# Side-chain chemistry at the interface between a minibinder and a DUF3848 protein

The starting design is a helical minibinder of 94 residues that lays its third and fourth helices against a DUF3848 domain-containing protein from Bacillota. All structures and binding effects described here are computed rather than measured.

Target sequence: MDENVIEIKKQVRKIIELLEQRIILEPNRPILKTLYDRYMKAEEIISSNEDISKIMISGGCRAYLDAFSDYMNPLLGEMDKAEKMLSNLKK

Starting design: MKKKKLEKLIDKVLGEGELSVEELVKIMKNNKKGQLQLKLLKKYFKRIEKKIIKKEKEENDDDVDEDDLEKKIDDLYRVFVDIIQEIEEELEKQ

Here is the predicted structure of the unmutated complex.
């Protein structure tokens, strides 16, 4: 497995854990489940050695900012890192 | 270089009379005013988003490429996230 793919897999796993914690605290916010499902699918794609172009995490930060006003929440920054990592891999 | 690059992007996106990263950092040290300024910044980015959508429809009438439009809007929001991250980094220095 390529080192860059290993790094994005770690980042995706980190984000999944943050989302699980947030969903426990805010179970009535559907956008959190939507983001969770996207990152779970991304992990599945990476773990199955599928085509990385199938990963659909782009736009997650936008969706977060549309729904929330806690701009300094670490989840936002971690998702930004994952989106940048994926963009770099597709080049 | 990172700070100057971010300020240039803010200027380009916000247009005329915009706040610099340094001014945003000073405002954020006052927590209440900082949260309000980030809300105003969010409103500006949504306004720019609407302008991008409007301009794309006017130039491409029948042929709006929704994937290309979505990418332009995602790039816009990436700038917003970069501003937030730069502010957070500067606050940690001080």
């Amino acid at each position: 497995m390529d080192e860059n793919v290993i790094e994005i897999k770690k980042q995706v796993r980190k984000i999944i854990e943050l989302l699980e914690q947030r969903i426990i605290l805010e179970p009535n916010r559907p956008i959190l489940k939507t983001l969770y499902d996207r990152y779970m699918k991304a992990e599945e794609i990476i773990s199955s050695n599928e085509d990385i172009s199938k990963i659909m995490i782009s736009g997650g930060c936008r969706a977060y900012l549309d729904a929330f006003s806690d701009y300094m929440n670490p989840l936002l920054g971690e998702m930004d890192k994952a989106e940048k990592m994926l963009s770099n891999l597709k080049k | 270089m990172k700070k100057k690059k971010l300020e240039k992007l803010i200027d380009k996106v916000l247009g005329e009379g915009e706040l610099s990263v340094e001014e945003l950092v000073k405002i954020m040290k006052n927590n209440k005013k900082g949260q309000l300024q980030l809300k105003l910044l969010k409103k500006y980015f949504k306004r720019i988003e609407k302008k991008i959508i409007k301009k794309e429809k006017e130039e491409n009438d029948d042929d709006v490429d929704e994937d290309d439009l979505e990418k332009k809007i995602d790039d816009l929001y990436r700038v917003f996230v970069d501003i937030i991250q730069e502010i957070e980094e500067e606050l940690e220095k001080q």

Leu38, Lys42, Phe80, Ile84, Ile87 and Glu88 of the binder cover a largely hydrophobic patch formed by target Leu65, Tyr71 and Met72. Binder Glu49, Ile73 and Tyr77 gather around target Arg62, while binder Lys46 pairs with target Asp66. Binder Arg78, Val81 and Asp82 face a charged cluster, target Asp80, Glu83 and Lys84.

Each mutant is made from, and compared with, the best design so far, called the current lead. Residues belong to the binder unless identified as the target's.

## The hydrophobic patch and the surroundings of target Arg62

Lys42His/Ile84Leu is predicted, relative to the starting design, to be beneficial for binding. On helix 3, Lys42 hydrogen-bonds to the backbone of target Leu65 and Phe68 and rests on target Tyr71. His42 lies against target Leu65 and Tyr71 and hydrogen-bonds to the tyrosine, suggesting that a compact polar ring suits this site. On helix 4, Leu84 touches target Tyr71 and Met72, as isoleucine does. Gln35 also gains contacts with target Ser69 and Tyr71. Neither edit can be credited alone, and both are carried forward.

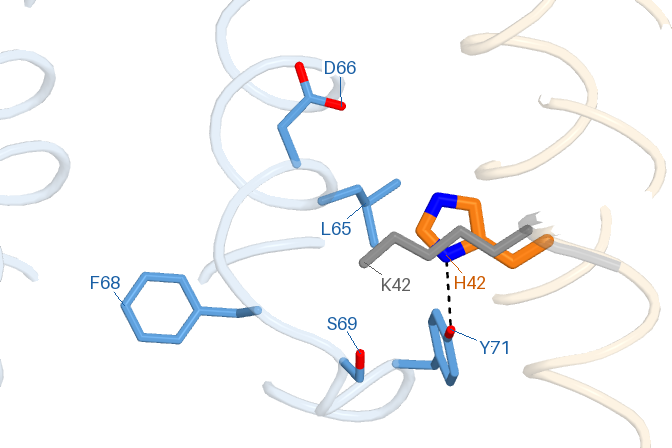
Lys42His beside target Leu65, Phe68 and Tyr71, with the old side chain in gray, the new one in orange and target residues in blue. Throughout, dashed lines are the polar contacts of just the one model drawn; the discussion ignores those that don't recur across predictions.

In the model, Asp74Asn/Phe80Gln renders the binder less sticky toward the target. Asp74 on helix 4, initially hydrogen-bonded to target Ser58, forms a salt bridge with target Arg62 in the current lead; neutral Asn74 turns to target Ser58 and Gly59. Gln80 keeps the phenylalanine's contact with target Leu65 but not with target Tyr71, which also loses its hydrogen bond to His42. Either edit could be responsible, and the pair is dropped.

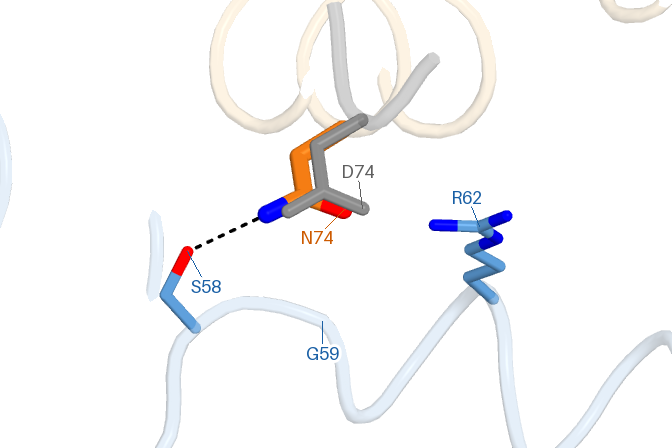
Asp74Asn with target Ser58, Gly59 and Arg62.

Mutant Asp74Asn/Glu86Gln is expected to behave much like the current lead, which stays in place. Asn74 gives up the salt bridge and only grazes target Ser58, Gly59 and Arg62, while position 86 has no lasting contact in either form. The bridge therefore seems dispensable, which casts suspicion on Gln80, or on the combination, in the preceding mutant.

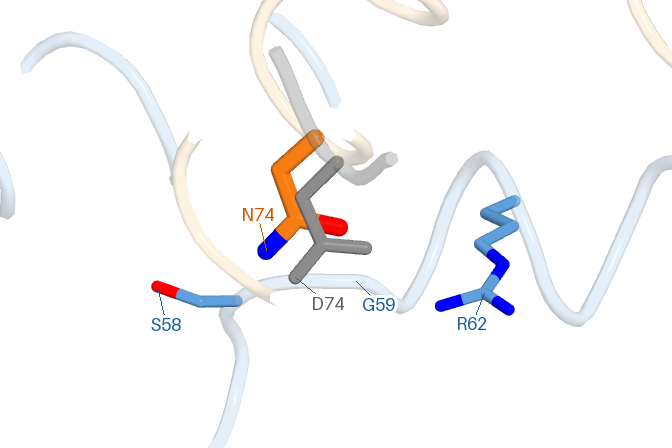
Asp74Asn near target Ser58, Gly59 and Arg62.

In the His42Phe/Asp74His mutant, the computed association with the target is weaker than in the current lead. Phe42 still covers target Leu65 and Tyr71, but its ring cannot supply histidine's hydrogen bond. His74 leaves target Arg62 for the loop at target Ser58 and Gly59. The lost polar interactions may account for the decline, and neither edit is kept.

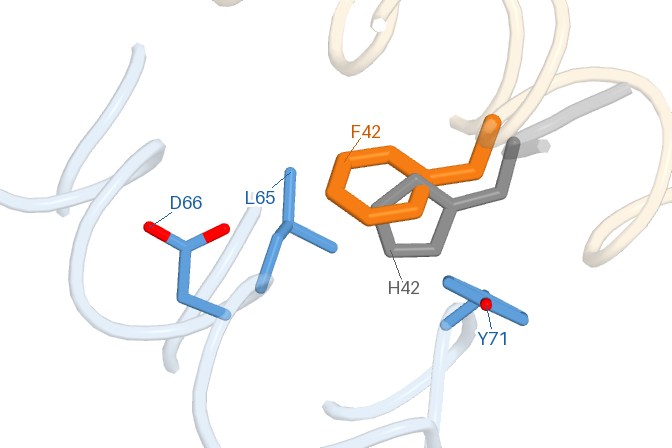
His42Phe with target Leu65, Asp66 and Tyr71.

The Asp74Thr/Tyr77Gln mutant is predicted to be a weaker binder than the current lead and is set aside. Thr74 loses the salt bridge and merely brushes target Ser58. One helical turn along, Gln77 still lies against target Arg62. Since the bridge appears expendable, a plausible cause is that glutamine offers the arginine less surface than an aromatic ring does.

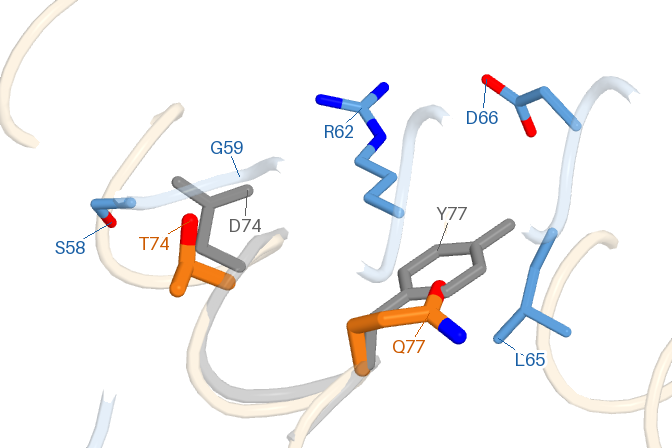
Tyr77Gln and Asp74Thr with target Ser58, Arg62 and Leu65.

## The binding face of helix 4

Introduced into the binder, Leu84Trp/Glu88Leu gives a predicted affinity that is severely compromised. In the current lead, both positions touch target Met72, and Leu84 also meets target Tyr71. The mutant cannot be placed reliably on the target, so its contacts are unknown, although tryptophan may be too bulky to fit against this loop. Both edits are discarded.

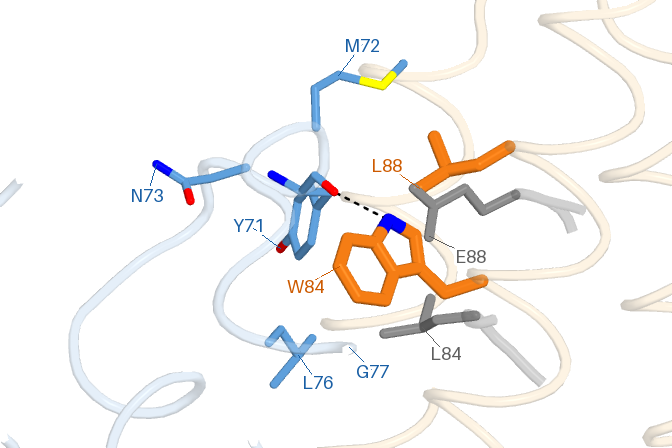
Leu84Trp and Glu88Leu with target Tyr71, Met72 and Leu76.

Ile73Asp/Asp82Met is expected to be highly detrimental to binding and is not retained. Ile73 normally rests against target Arg62, and Asp82 forms a salt bridge with target Lys84 despite lying near the like charge of target Asp80. No dependable arrangement emerges for the mutant. Placing an acid near the arginine and relieving a repulsion apparently fail to repay the loss of the original side chains.

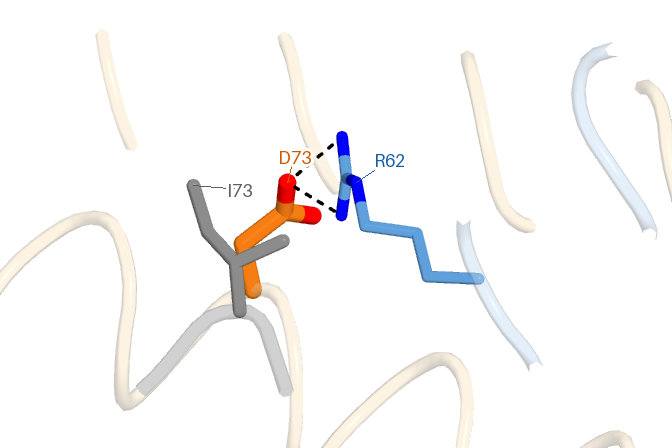
Ile73Asp beside target Arg62.

Arg78Glu/Leu84Tyr leaves the modelled binder far less sticky, and the current lead stands. Arg78 lies against target Lys84 and Leu84 against the hydrophobic patch, but the positions of their replacements are uncertain. Glutamate could be repelled by target Asp80 and Glu83, while tyrosine, like tryptophan, could overfill the space at position 84.

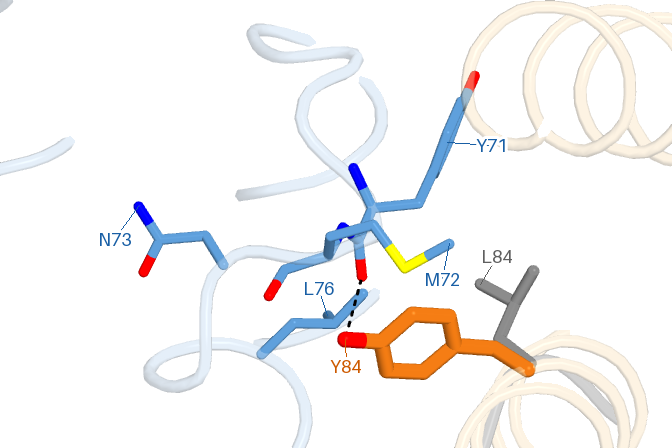
Leu84Tyr with target Tyr71, Met72 and Leu76.

## The side chains around target Tyr71

Mutant His42Arg/Phe80Tyr behaves in the prediction as a badly compromised binder and is rejected. Both original rings contact target Leu65 and Tyr71, and the mutant has no trustworthy binding mode to compare with them. Arginine puts a long, charged chain in place of a compact ring, whereas tyrosine adds only a hydroxyl, but this pair cannot separate their effects.

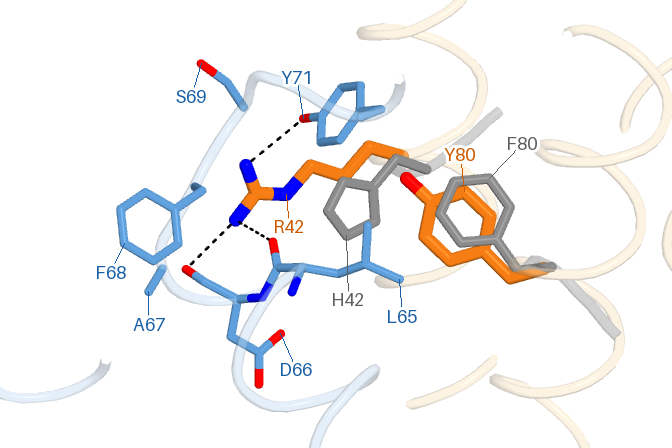
His42Arg and Phe80Tyr with target Leu65, Phe68 and Tyr71.

In the Leu38Glu/Ile73Tyr mutant, the predicted hold on the target is much weaker than in the current lead. Leu38 on helix 3 ordinarily leans on target Tyr71, and Ile73 on target Arg62. A charge beside the aromatic ring or extra bulk beside the arginine might disturb the fit, though the complex is too uncertain to show either. Neither edit is kept.

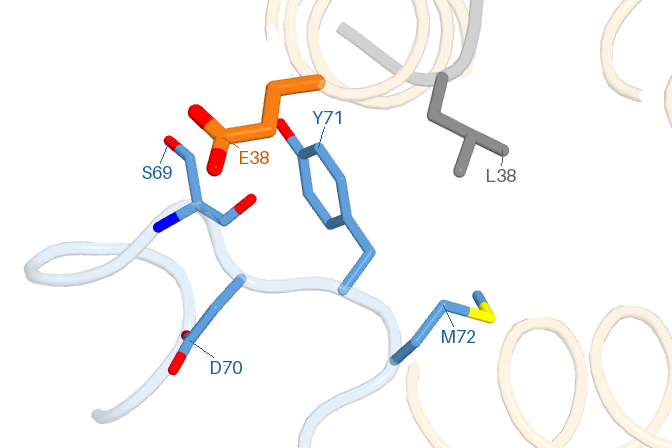
Leu38Glu, with the mutant laid onto the earlier design's pose, near target Ser69, Asp70, Tyr71 and Met72.

The Glu70Gly/Phe80Tyr mutant is computed to bind about as well as the current lead and is not adopted. Gly70 on helix 4 gives up only a glancing contact with target Arg62. Tyr80 keeps target Leu65 but loses target Tyr71. The His42 hydrogen bond to that tyrosine and the Asp74 salt bridge also disappear, perhaps offset as Leu38 reaches target Met72, Asp74 target Ser58, and Tyr77 target Leu65. This tolerance of Tyr80 makes Arg42 the likelier problem in His42Arg/Phe80Tyr.

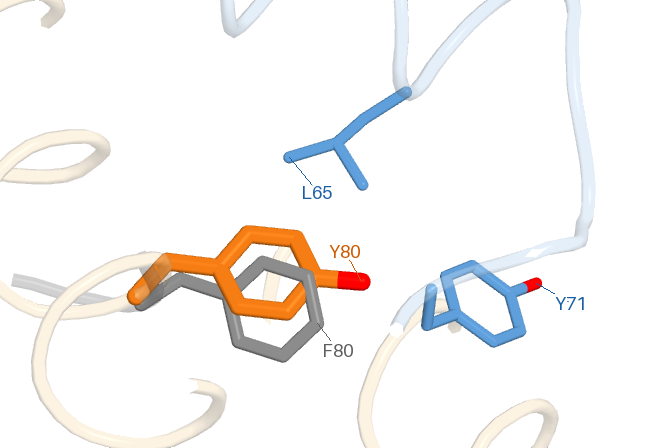
Phe80Tyr with target Leu65 and Tyr71.

Leu38Val/His42Lys gives a predicted affinity that is greatly reduced, and the pair is dropped. Both edits alter side chains that enclose target Tyr71, and no convincing complex results. Lysine at position 42 is compatible with docking in the starting design, so its return seems an incomplete explanation; the shorter valine may also fail to reach the tyrosine.

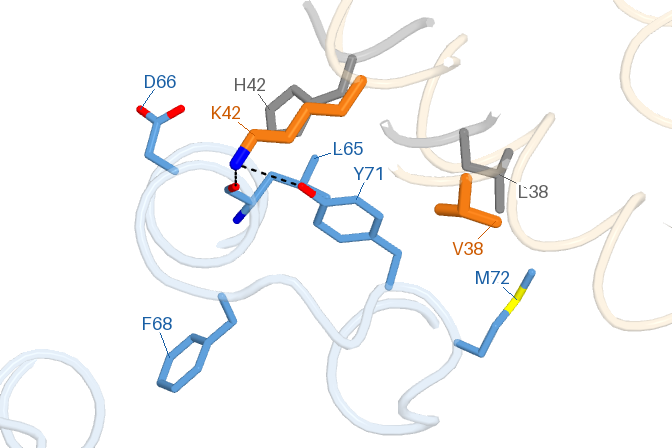
His42Lys and Leu38Val with target Leu65, Tyr71 and Met72.

His42Gln/Leu84Ile is predicted, relative to the current lead, to be detrimental to binding and is not carried forward. Ile84 touches target Tyr71 and Met72 as leucine does. Gln42 hydrogen-bonds to target Tyr71 and the backbone of target Leu65 but lacks histidine's packing against them. Hydrogen bonding alone may be insufficient here, although the altered branching at position 84 could also matter.

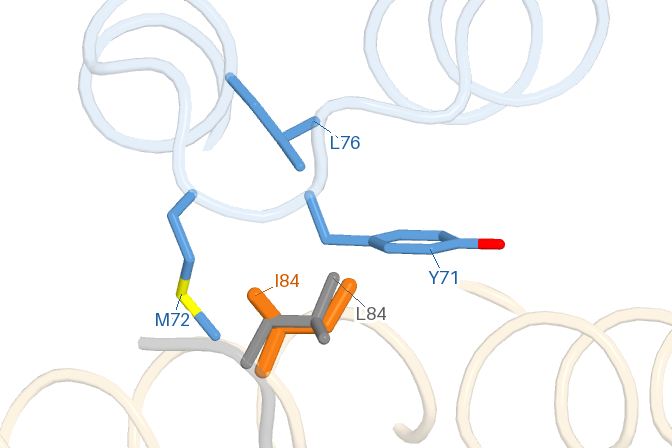
Leu84Ile with target Tyr71, Met72 and Leu76.

By computation, Leu38Trp/Gln85Tyr renders the binder much less sticky, and both edits are abandoned. Leu38 sits against target Tyr71, while Gln85 on helix 4 only skims target Gly77 and Asp80. The two large aromatic replacements may crowd the interface, but without a reliable structure this remains conjecture.

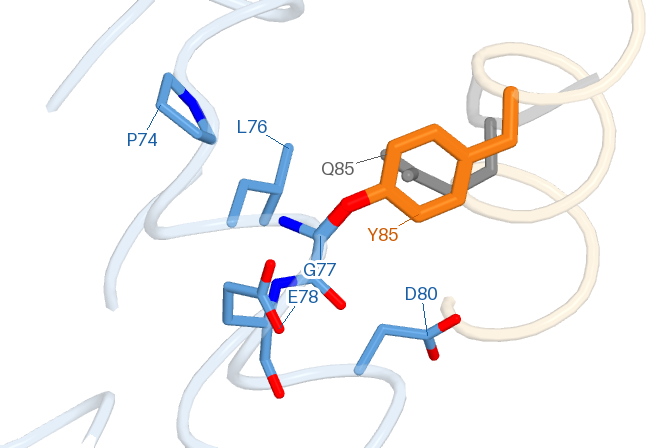
Gln85Tyr with target Leu76, Gly77 and Asp80.

## The charged surfaces and their neighbours

Mutant Asp74Asn/Arg78Asn is predicted to behave as an improved binder and becomes the current lead. Asn74 replaces the salt bridge to target Arg62 with a hydrogen bond and settles against target Gly59. Asn78 trades arginine's contact with target Lys84 for hydrogen bonds to target Asp80 and Glu83, and Val81 gains contact with target Cys61. Short amides seem well matched to this polar surface. Because Asp74Asn brings no gain in its earlier pairings, Asn78 or the combination is the probable source.

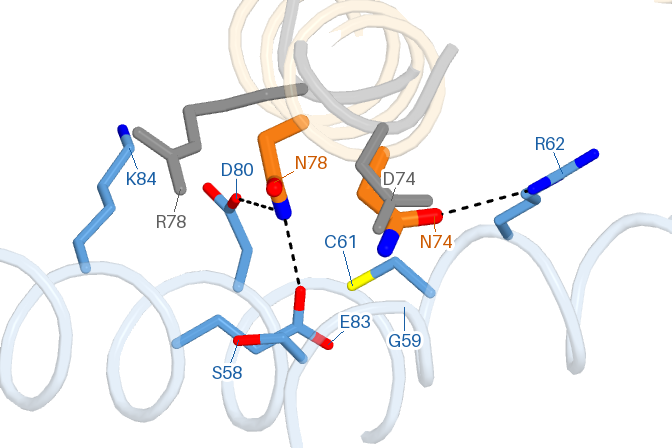
Arg78Asn and Asp74Asn with target Gly59, Arg62, Asp80 and Glu83.

In the Glu23Asn/Phe80Gln mutant, the modelled association is stronger than in the current lead, and both edits are kept. Position 23 on helix 2 has no persistent target contact before or after. Gln80 retains target Leu65 and releases target Tyr71, which also loses its Gln35 contact and His42 hydrogen bond, while Leu84 parts from target Met72. In exchange, Leu38 reaches target Met72, Tyr77 meets target Leu65, and Lys46 forms a salt bridge with target Asp66.

Phe80Gln thus appears in both an unfavorable mutant and a favorable one. The difference may lie in Asn78 or in the charge removed at position 23; the contacts do not settle it.

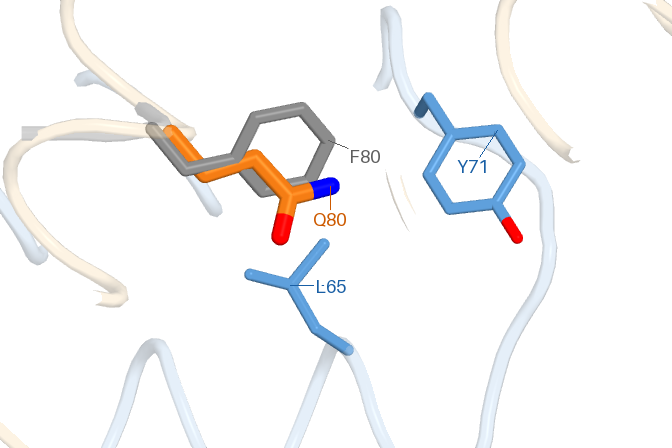
Phe80Gln with target Leu65 and Tyr71.

The Met28Gln/Ile73Val mutant is expected to be a weaker binder than the current lead and is set aside. Gln28 on helix 2 loses methionine's faint contact with target Met72, while Val73 still touches target Arg62 and Leu84 regains target Met72. These contacts explain little, though valine may cover the arginine less fully, or Met28 may support the binder's own fold.

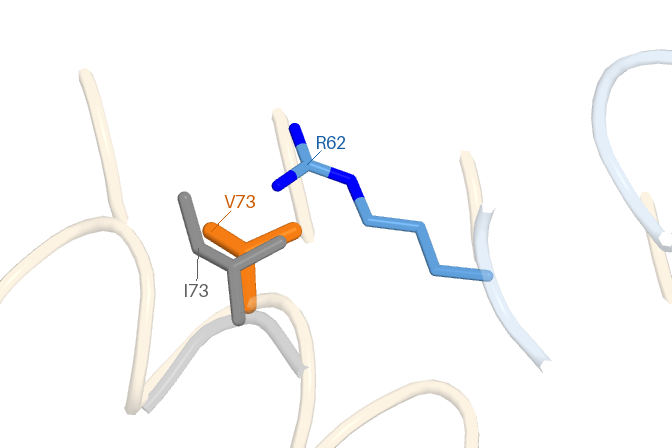
Ile73Val beside target Arg62.

Introduced into the current lead, Lys46Leu/Asp82Tyr gives a computed affinity that is sharply diminished, and neither edit is retained. The edits remove salt bridges to target Asp66 from helix 3 and to target Lys84 from helix 4. The mutant finds no well-defined position on the target, suggesting that one or both charge pairs help to align the helices.

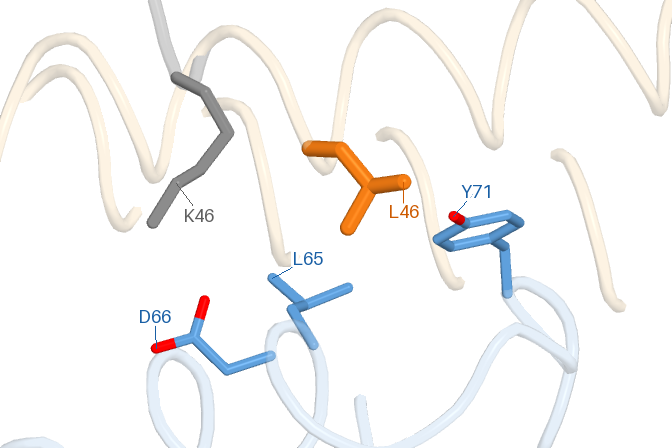
Lys46Leu, with the mutant laid onto the earlier design's pose, near target Leu65, Asp66 and Tyr71.

## The interface as a whole

The best design overall carries Glu23Asn/Lys42His/Asp74Asn/Arg78Asn/Phe80Gln/Ile84Leu. It is predicted to bind far better than the starting design, and its interface is modelled with confidence.

Final design: MKKKKLEKLIDKVLGEGELSVENLVKIMKNNKKGQLQLKLLHKYFKRIEKKIIKKEKEENDDDVDEDDLEKKINDLYNVQVDILQEIEEELEKQ

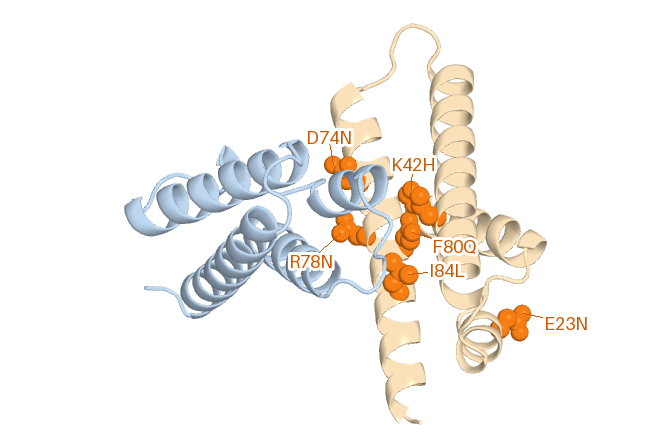
The whole final complex, with the target in pale blue, the binder in pale orange and side chains that differ from the start as orange spheres.

At target Leu65, Tyr71 and Met72, the predictions favor leucines at binder positions 38 and 84 and a histidine at 42, which combines packing with a hydrogen bond, finally to the backbone of target Leu65. Ile87 and Glu88 complete the cover of target Met72. Position 80 need not be aromatic, although glutamine is favored only in some company.

Around target Arg62, the preferred design keeps acidic Glu49, aliphatic Ile73 and aromatic Tyr77. Asparagines at 74 and 78, introduced together, supply hydrogen bonds to target Arg62, Asp80 and Glu83, while Lys46 and Asp82 provide opposite charges for target Asp66 and Lys84.

The predictions disfavor mutants with large aromatics at 38, 73, 84 or 85, acids at 38, 73 or 78, smaller side chains at 38, 73 or 77, replacements for His42, or uncharged residues at 46 and 82. Because every edit is made as part of a pair, these cautions apply most firmly to the combinations examined.